# Nanobody replacements against a Rhizobiaceae DUF4288 domain-containing protein

Target sequence: MTTLYAYEVSPITNPDRLYFAATLDECRSAAQQQRSELRDDPEYGEVEPMPIYRVNMEIPDLQTLLDGLNNGDDLTNAIIIDRTLVETVSD

Starting nanobody (VHH): QLQLVESGGGLVQAGGSMRLSCAASGSISNSIDGWHRQAPGKQRELVAAILGDNTKYDDSVKGRFTISRDNTKNTVYLQMNSLKVEDTAVYYCARYDLSRYSDTYWGQGTQVTVSS

Co-folded model of the target and the binder:
């Protein structure tokens, strides 16, 4: 079982769009950087608070992984075991 | 534009060892990386995969092959020990990028030939 961290950019308007990092600190920094970029974009709407989750994952059985790679499938649901809210990045 | 380049293949006698490398042009810290192989006349098979500290191996290589990752070099390795003639194949690395979960990248392959 492997633990990564993920932030969700627009949990209200576009849920389940996750961006991953290896550590909480890296995840927080990446979220803060994206918030700065989005606030500087005049065409972007309100920047929502960004939850950060601790995500536990496992490699699926190799045949499942191979099939997903060959088909271009979204393997996120097969890889993620659970996620837990650990903080929220806002201004 | 992410490129994967395999190296380290070649000819080795049975019982020998070889280390393959897969260098990536970008960060690999948020990916599942794998080594595949395809022997002549056979289907390509996934022999090893790594995600963070989690590893999985095909039964045919367990105890003989070790996948590892060096994030500072953006490189994934396959250490192959106790090589057998049946390990002869073209070996490919692949990366499933968790940051954009539909992106899969493949290397061009490196030949491993095990002679008896």
């Amino acid at each position: 079982m492997t633990t990564l961290y993920a932030y969700e950019v627009s949990p209200i308007t576009n849920p389940d769009r996750l961006y991953f990092a290896a550590t909480l600190d890296e995840c927080r920094s990446a979220a803060q950087q994206q918030r700065s970029e989005l606030r500087d974009d005049p065409e972007y709407g309100e920047v929502e608070p960004m939850p950060i989750y601790r995500v536990n994952m496992e490699i699926p059985d190799l045949q499942t992984l191979l099939d997903g790679l060959n088909n271009g499938d979204d393997l996120t649901n097969a890889i993620i075991i659970d996620r837990t809210l650990v903080e929220t990045v806002s201004d | 534009q992410l490129q994967l380049v395999e190296s380290g293949g070649g000819l080795v006698q049975a019982g020998g060892s070889m280390r393959l490398s897969c260098a990536a042009s970008g960060s690999i810290s948020n990916s599942i990386d794998g080594w595949h192989r395809q022997a002549p006349g056979k289907q390509r098979e996934l022999v090893a995969a790594i995600l963070g500290d989690n590893t999985k191996y095909d039964d045919s290589v367990k105890g003989r092959f070790t996948i590892s990752r060096d994030n500072t070099k953006n490189t994934v390795y396959l250490q192959m020990n106790s090589l057998k003639v049946e390990d002869t194949a073209v070996y490919y690395c692949a990366r499933y990028d968790l940051s954009r979960y539909s992106d899969t990248y493949w290397g061009q392959g490196t030949q491993v030939t095990v002679s008896s």

The site on this DUF4288 domain-containing protein is largely hydrophobic. The nanobody's CDR1 rests on target Phe20, Leu65 and Ile79, while CDR2 meets target Thr2, Ile59 and Leu62. CDR3 spans target strand residues Phe20 and Met57 and a helix-and-loop patch comprising Leu69, Asp74, Leu75 and Ile79. Both chains are numbered sequentially, without an antibody numbering scheme.

All structures and binding effects here are computed predictions, and experiments might show otherwise.

## p.Gly52Val

The replacement p.Gly52Val in CDR2 gives higher predicted affinity than the starting design, and the variant becomes the current lead. Glycine only grazes target Thr2, whereas valine packs against it. Binder Asp53 also gains a hydrogen bond to that threonine, and binder Ser99 engages target Tyr19 and the Phe20 backbone. The branched side chain may both fill space and steady the loop.

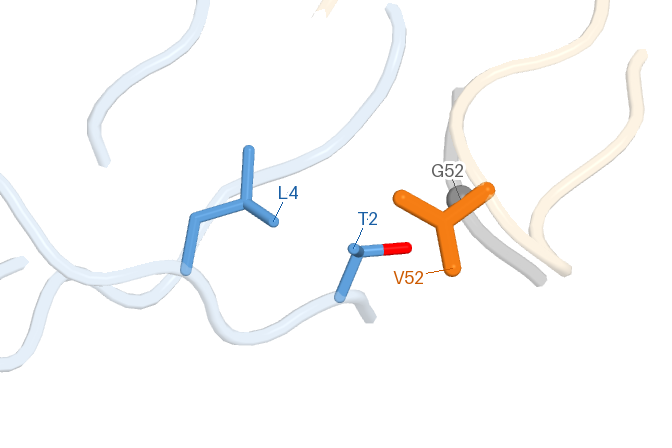
Close-up of p.Gly52Val with target Thr2 and Leu4, showing the old residue in gray, the new in orange and the target in blue. Each close-up shows one of several predicted models, with close polar atoms joined by dashes; the text counts only contacts that most of the models share.

## p.Lys56Leu

With p.Lys56Leu in CDR2, predicted affinity is far lower, so the lead is unchanged. Lysine lies against target Ile59 and Leu62 and hydrogen-bonds to the Ile59 backbone. A leucine side chain cannot form that bond, which may explain the drop, although the variant yields no reliable model of the complex.

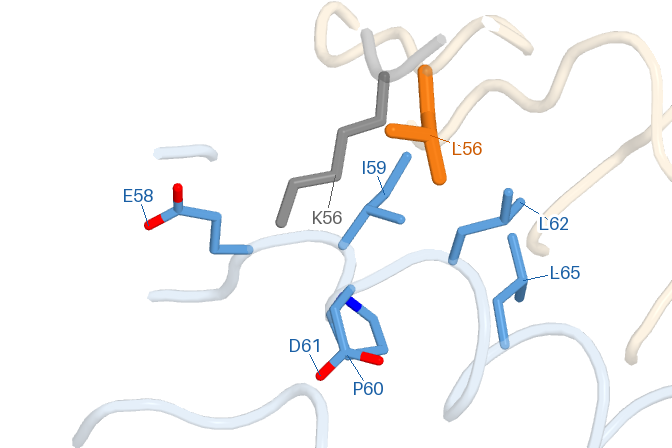
The p.Lys56Leu replacement beside target Ile59, Pro60, Leu62 and Leu65.

## p.Asn30Val and p.Asn54Gln

Combining p.Asn30Val in CDR1 with p.Asn54Gln in CDR2 raises predicted affinity, and both are carried forward. Val30 gives up a hydrogen bond to the target Phe20 backbone, but keeps the packing on Phe20 and Ala21 and adds Leu4. Asn54 merely rests on target Ile59, while the longer glutamine also meets Glu58 and hydrogen-bonds to Thr2 and the backbones of Met57 and Ile59. These gains appear to outweigh the lost contacts of binder Asp53 with target Thr2 and binder Ser99 with target Tyr19. Neither replacement can be credited alone.

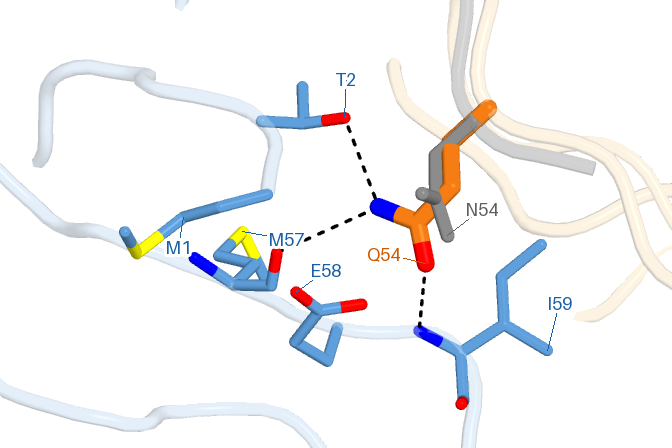
The p.Asn54Gln replacement among target Met1, Thr2, Met57, Glu58 and Ile59.

## p.Ser99Arg

Predicted affinity is lower for p.Ser99Arg in CDR3, and serine stays. In the current lead, Ser99 only brushes target Tyr19 and Phe20, and arginine does the same. The contacts do not explain the decline.

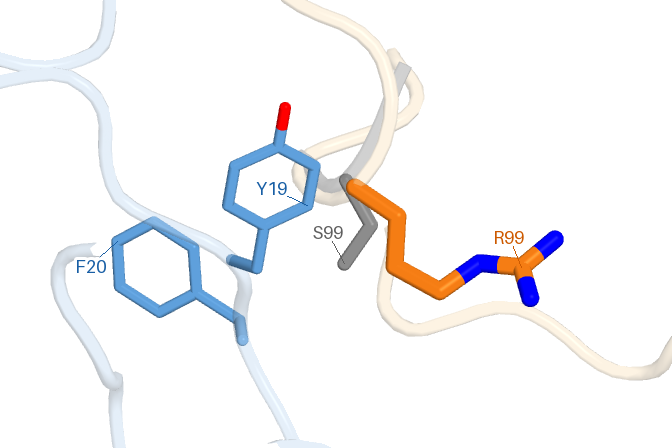
View of p.Ser99Arg with target Tyr19 and Phe20.

## p.Gln54Trp and p.Lys56Leu

The CDR2 pair p.Gln54Trp and p.Lys56Leu has much lower predicted affinity than the current lead and is dropped. Trp54 still covers target Glu58 and Ile59, and Leu56 still touches target Leu62, but the hydrogen bonds from these positions to Thr2 and the Met57 and Ile59 backbones disappear. Binder Ala49 also loses target Ile59. This stretch of exposed backbone probably needs polar partners, though the cost of Trp54 itself is not isolated.

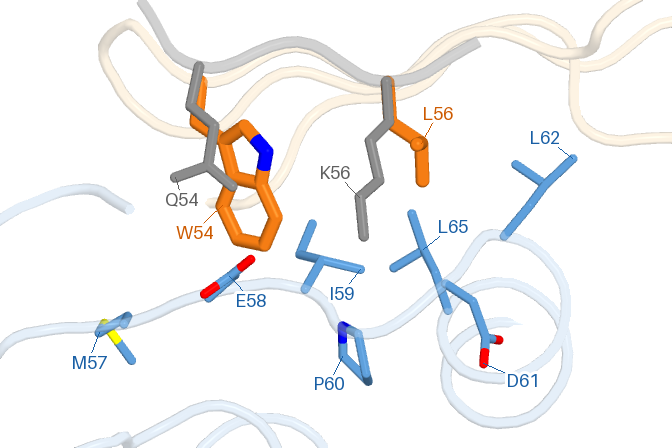
The p.Gln54Trp and p.Lys56Leu replacements along target Met57 to Leu62, with Leu65.

## p.Arg100Gly

In CDR3, p.Arg100Gly brings higher predicted affinity and joins the lead. Arginine has no persistent contact with the target, whereas glycine forms a main-chain hydrogen bond with the backbone of target strand residue Leu18. Binder Tyr96 also gains a bond to the target Thr76 backbone, although binder Val30 and Leu51 shed some packing. Glycine's small size and flexibility plausibly let the loop approach the strand.

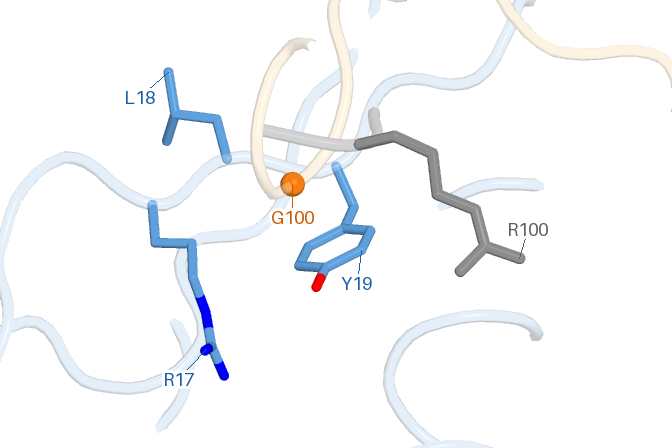
The p.Arg100Gly site with target Arg17, Leu18 and Tyr19, the old binder superimposed on the new pose.

## p.Gly100Ile

At the same position, p.Gly100Ile lowers predicted affinity, and glycine is retained. Isoleucine packs against target Tyr19, but the backbone bond to Leu18 is gone. So are the bonds from binder Tyr96 to the target Thr76 backbone and from binder Tyr101 to target Arg17. As with arginine, a bulky side chain seems to hinder the main-chain pairing.

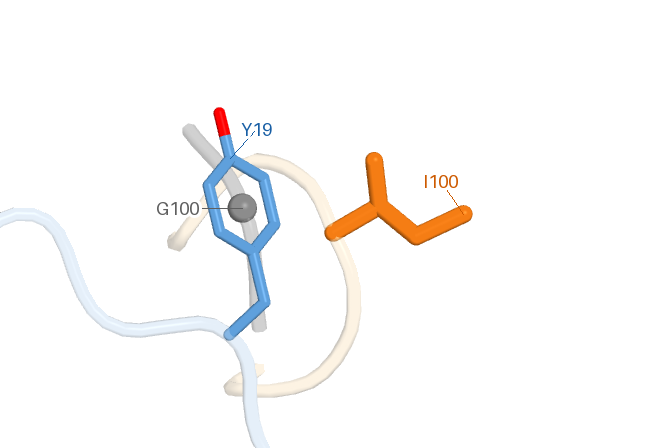
The p.Gly100Ile site with target Tyr19, the old binder superimposed on the new pose.

## p.Tyr101Phe

The CDR3 variant p.Tyr101Phe has higher predicted affinity and becomes the current lead. Tyrosine both leans on target Arg17 and hydrogen-bonds to it. Phenylalanine loses the bond, keeps the packing and also reaches target Asn14. The ring may settle better against this loop without a hydroxyl, whose bond could be worth little in competition with water.

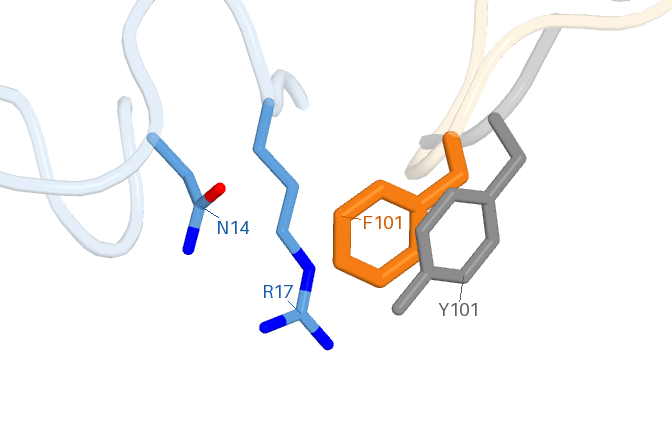
Close-up of p.Tyr101Phe with target Asn14 and Arg17.

## p.Tyr96Arg

Predicted affinity falls with p.Tyr96Arg in CDR3, which is not kept. Tyrosine sits on target Leu69, Leu75 and Ile79 and hydrogen-bonds to Asp74, Thr76 and the Leu75 and Thr76 backbones. Arginine still touches both leucines, but loses Ile79 and trades that network for a bond to the target Asp73 backbone. A flexible, charged chain apparently suits this patch less well, despite the nearby aspartates.

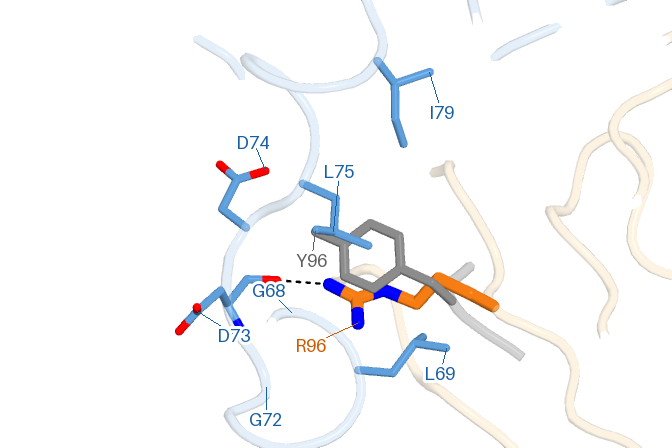
The p.Tyr96Arg replacement with target Leu69, Asp73, Asp74, Leu75 and Ile79.

## p.Tyr96Arg and p.Gly100Ile

Together, p.Tyr96Arg and p.Gly100Ile give far lower predicted affinity, and the lead stands. Arg96 retains only packing on target Leu69 and Leu75. Ile100 touches target Asp16, Arg17 and Thr76 but lacks the Leu18 backbone bond. Each replacement is unfavorable alone, and the larger drop is consistent with disrupting separate CDR3 anchors at once.

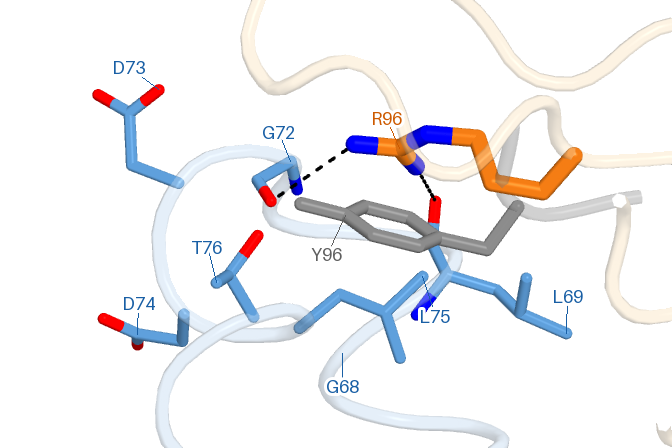
The p.Tyr96Arg site in the double variant, with target Leu69 and Gly72 to Thr76.

## p.Asp53Thr and p.Tyr96Trp

For p.Asp53Thr in CDR2 with p.Tyr96Trp in CDR3, predicted affinity is much lower, and neither is adopted. Asp53 again hydrogen-bonds to target Thr2 in the current lead, while its replacement makes no lasting contact. Trp96 preserves the packing on target Leu69, Leu75 and Ile79 but none of tyrosine's hydrogen bonds. Polar losses at either position could contribute.

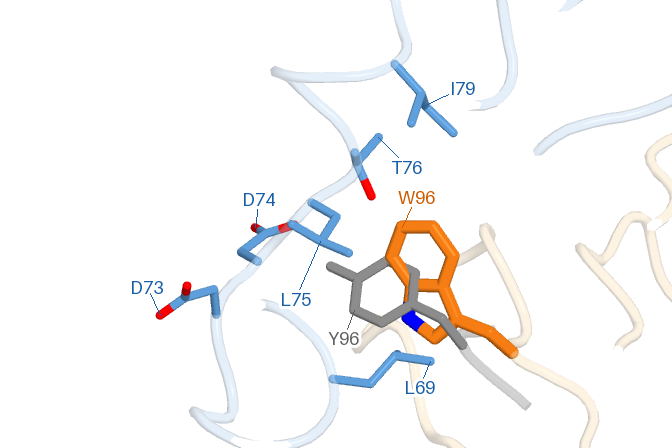
View of p.Tyr96Trp with target Leu69, Asp73 to Thr76, and Ile79.

## p.Val52Ile and p.Leu98Trp

Pairing p.Val52Ile in CDR2 with p.Leu98Trp in CDR3 lowers predicted affinity, leaving the lead as it is. Both larger residues touch more of the target: Ile52 adds Leu4 to Thr2, and Trp98 adds Met57 and Thr76 to Phe20 and Ile79. However, binder Val30 loses target Met57, binder Leu46 loses target Leu66, and binder Tyr96 loses its bond to the target Thr76 backbone. Added bulk at one or both positions may displace neighboring contacts.

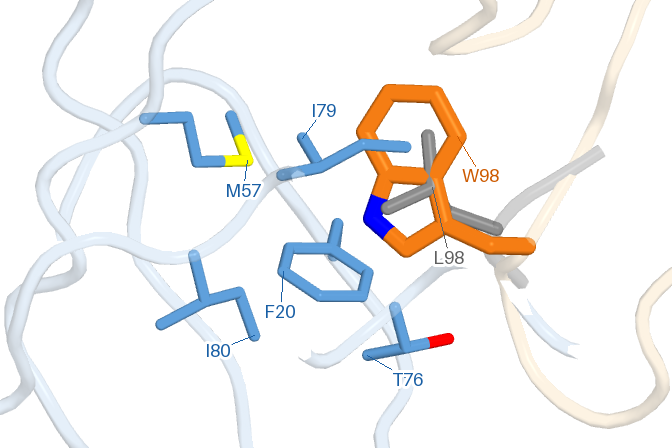
The p.Leu98Trp replacement among target Phe20, Met57, Thr76, Ile79 and Ile80.

## p.Ile32Asp

The CDR1 replacement p.Ile32Asp sharply lowers predicted affinity and is discarded. Isoleucine nestles against target helix residues Leu65 and Ile79. The variant cannot be placed on the target with confidence, so its contacts are unknown. Burying a carboxylate against these nonpolar side chains would probably be costly.

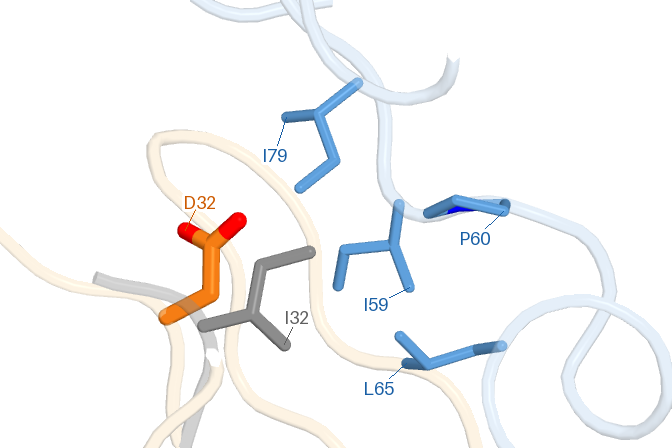
The p.Ile32Asp variant overlaid on the earlier design's pose, with target Ile59, Pro60, Leu65 and Ile79.

## p.Gln54Val and p.Tyr96Trp

A variant carrying p.Gln54Val and p.Tyr96Trp shows far lower predicted affinity and does not replace the lead. Val54 contacts target Met1, Thr2 and Ile59, and Trp96 contacts target Leu69 and Leu75 but not Ile79. Both positions lose all their hydrogen bonds. New contacts from binder Leu51 and Ser99 evidently do not compensate, and the two replacements' shares cannot be separated.

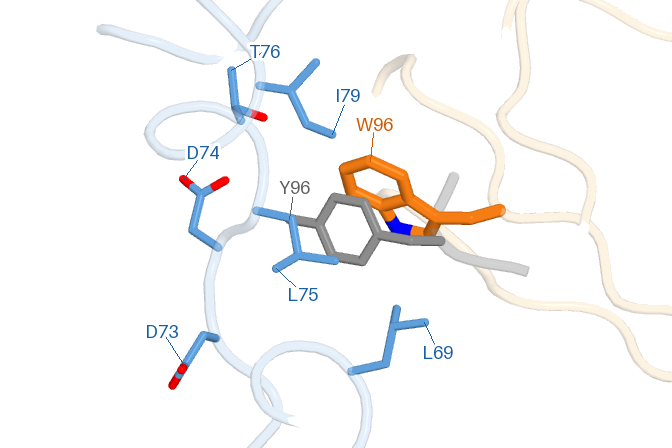
The p.Tyr96Trp site in this pair, with target Leu69, Asp74, Leu75, Thr76 and Ile79.

## p.Tyr96Phe

With p.Tyr96Phe, predicted affinity is lower, so tyrosine remains. Phenylalanine rests on target Asp74, Leu75 and Ile79, but forms no hydrogen bonds and no longer reaches Leu69. Because only the hydroxyl is removed, this variant suggests most directly that the group helps anchor the ring, in contrast to binder position 101.

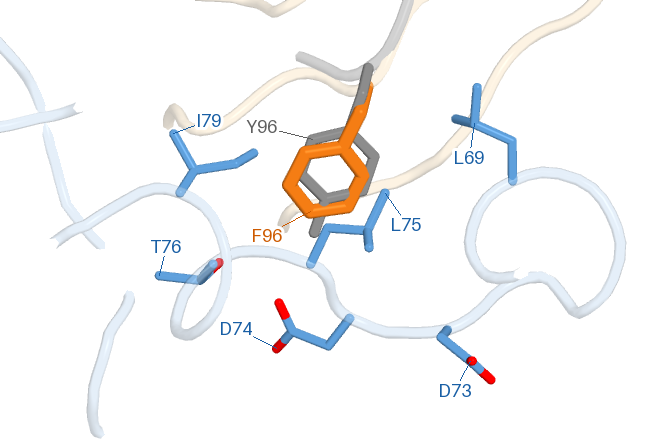
Close-up of p.Tyr96Phe with target Leu69, Asp74, Leu75, Thr76 and Ile79.

## p.Thr55Tyr and p.Asp58Ile

Predicted affinity is essentially unchanged by p.Thr55Tyr and p.Asp58Ile in CDR2, and neither is carried forward. Before and after, binder position 55 only skims target Ile59, and position 58 only skims target Leu62. Binder Trp106 gains contact with target Leu69 without evident benefit. Both replaced positions appear peripheral.

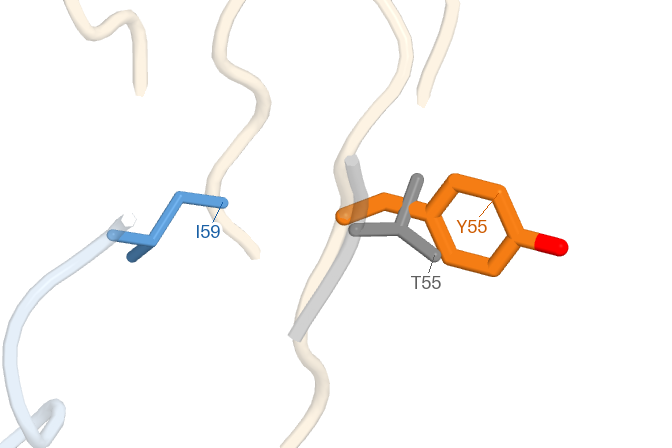
The p.Thr55Tyr replacement beside target Ile59.

## The final design and what the target favors

The best design carries p.Asn30Val, p.Gly52Val, p.Asn54Gln, p.Arg100Gly and p.Tyr101Phe. Its predicted affinity is far higher than that of the start, and its interface is modelled with confidence.

Final sequence: QLQLVESGGGLVQAGGSMRLSCAASGSISVSIDGWHRQAPGKQRELVAAILVDQTKYDDSVKGRFTISRDNTKNTVYLQMNSLKVEDTAVYYCARYDLSGFSDTYWGQGTQVTVSS

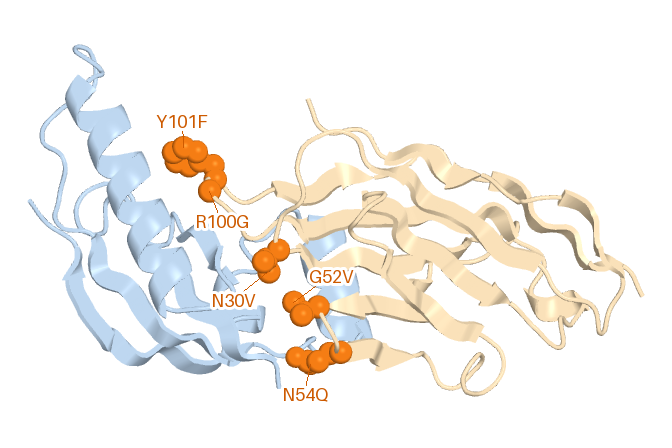
The whole final complex, with the target in pale blue, the binder in pale orange and side chains that differ from the start as orange spheres.

The predictions favor moderately sized nonpolar side chains over the target's hydrophobic center. Binder Val30, Ile32 and Leu98 cover target Leu4, Phe20, Met57, Leu65 and Ile79, while binder Leu46, Ala49 and Leu51 line the target surface from Met57 to Leu66. At the edges, binder Val52 suits target Thr2, and a plain aromatic ring at binder position 101 suits target Asn14 and Arg17.

Around that center, the models favor hydrogen bonds to the target's backbone. In the binder, this means long polar donors, Gln54 and Lys56, facing target Met57 to Pro60; Tyr96, with both ring and hydroxyl, facing target Asp74 to Thr76; and glycine at position 100, pairing with target Leu18.

The predictions argue against a negative charge at binder position 32, arginine at 96 or 99, bulky residues at 100, and enlarging 52 and 98 together. Above all, they disfavor exchanging the hydrogen bonds at binder positions 54, 56 and 96 for hydrophobic contact alone.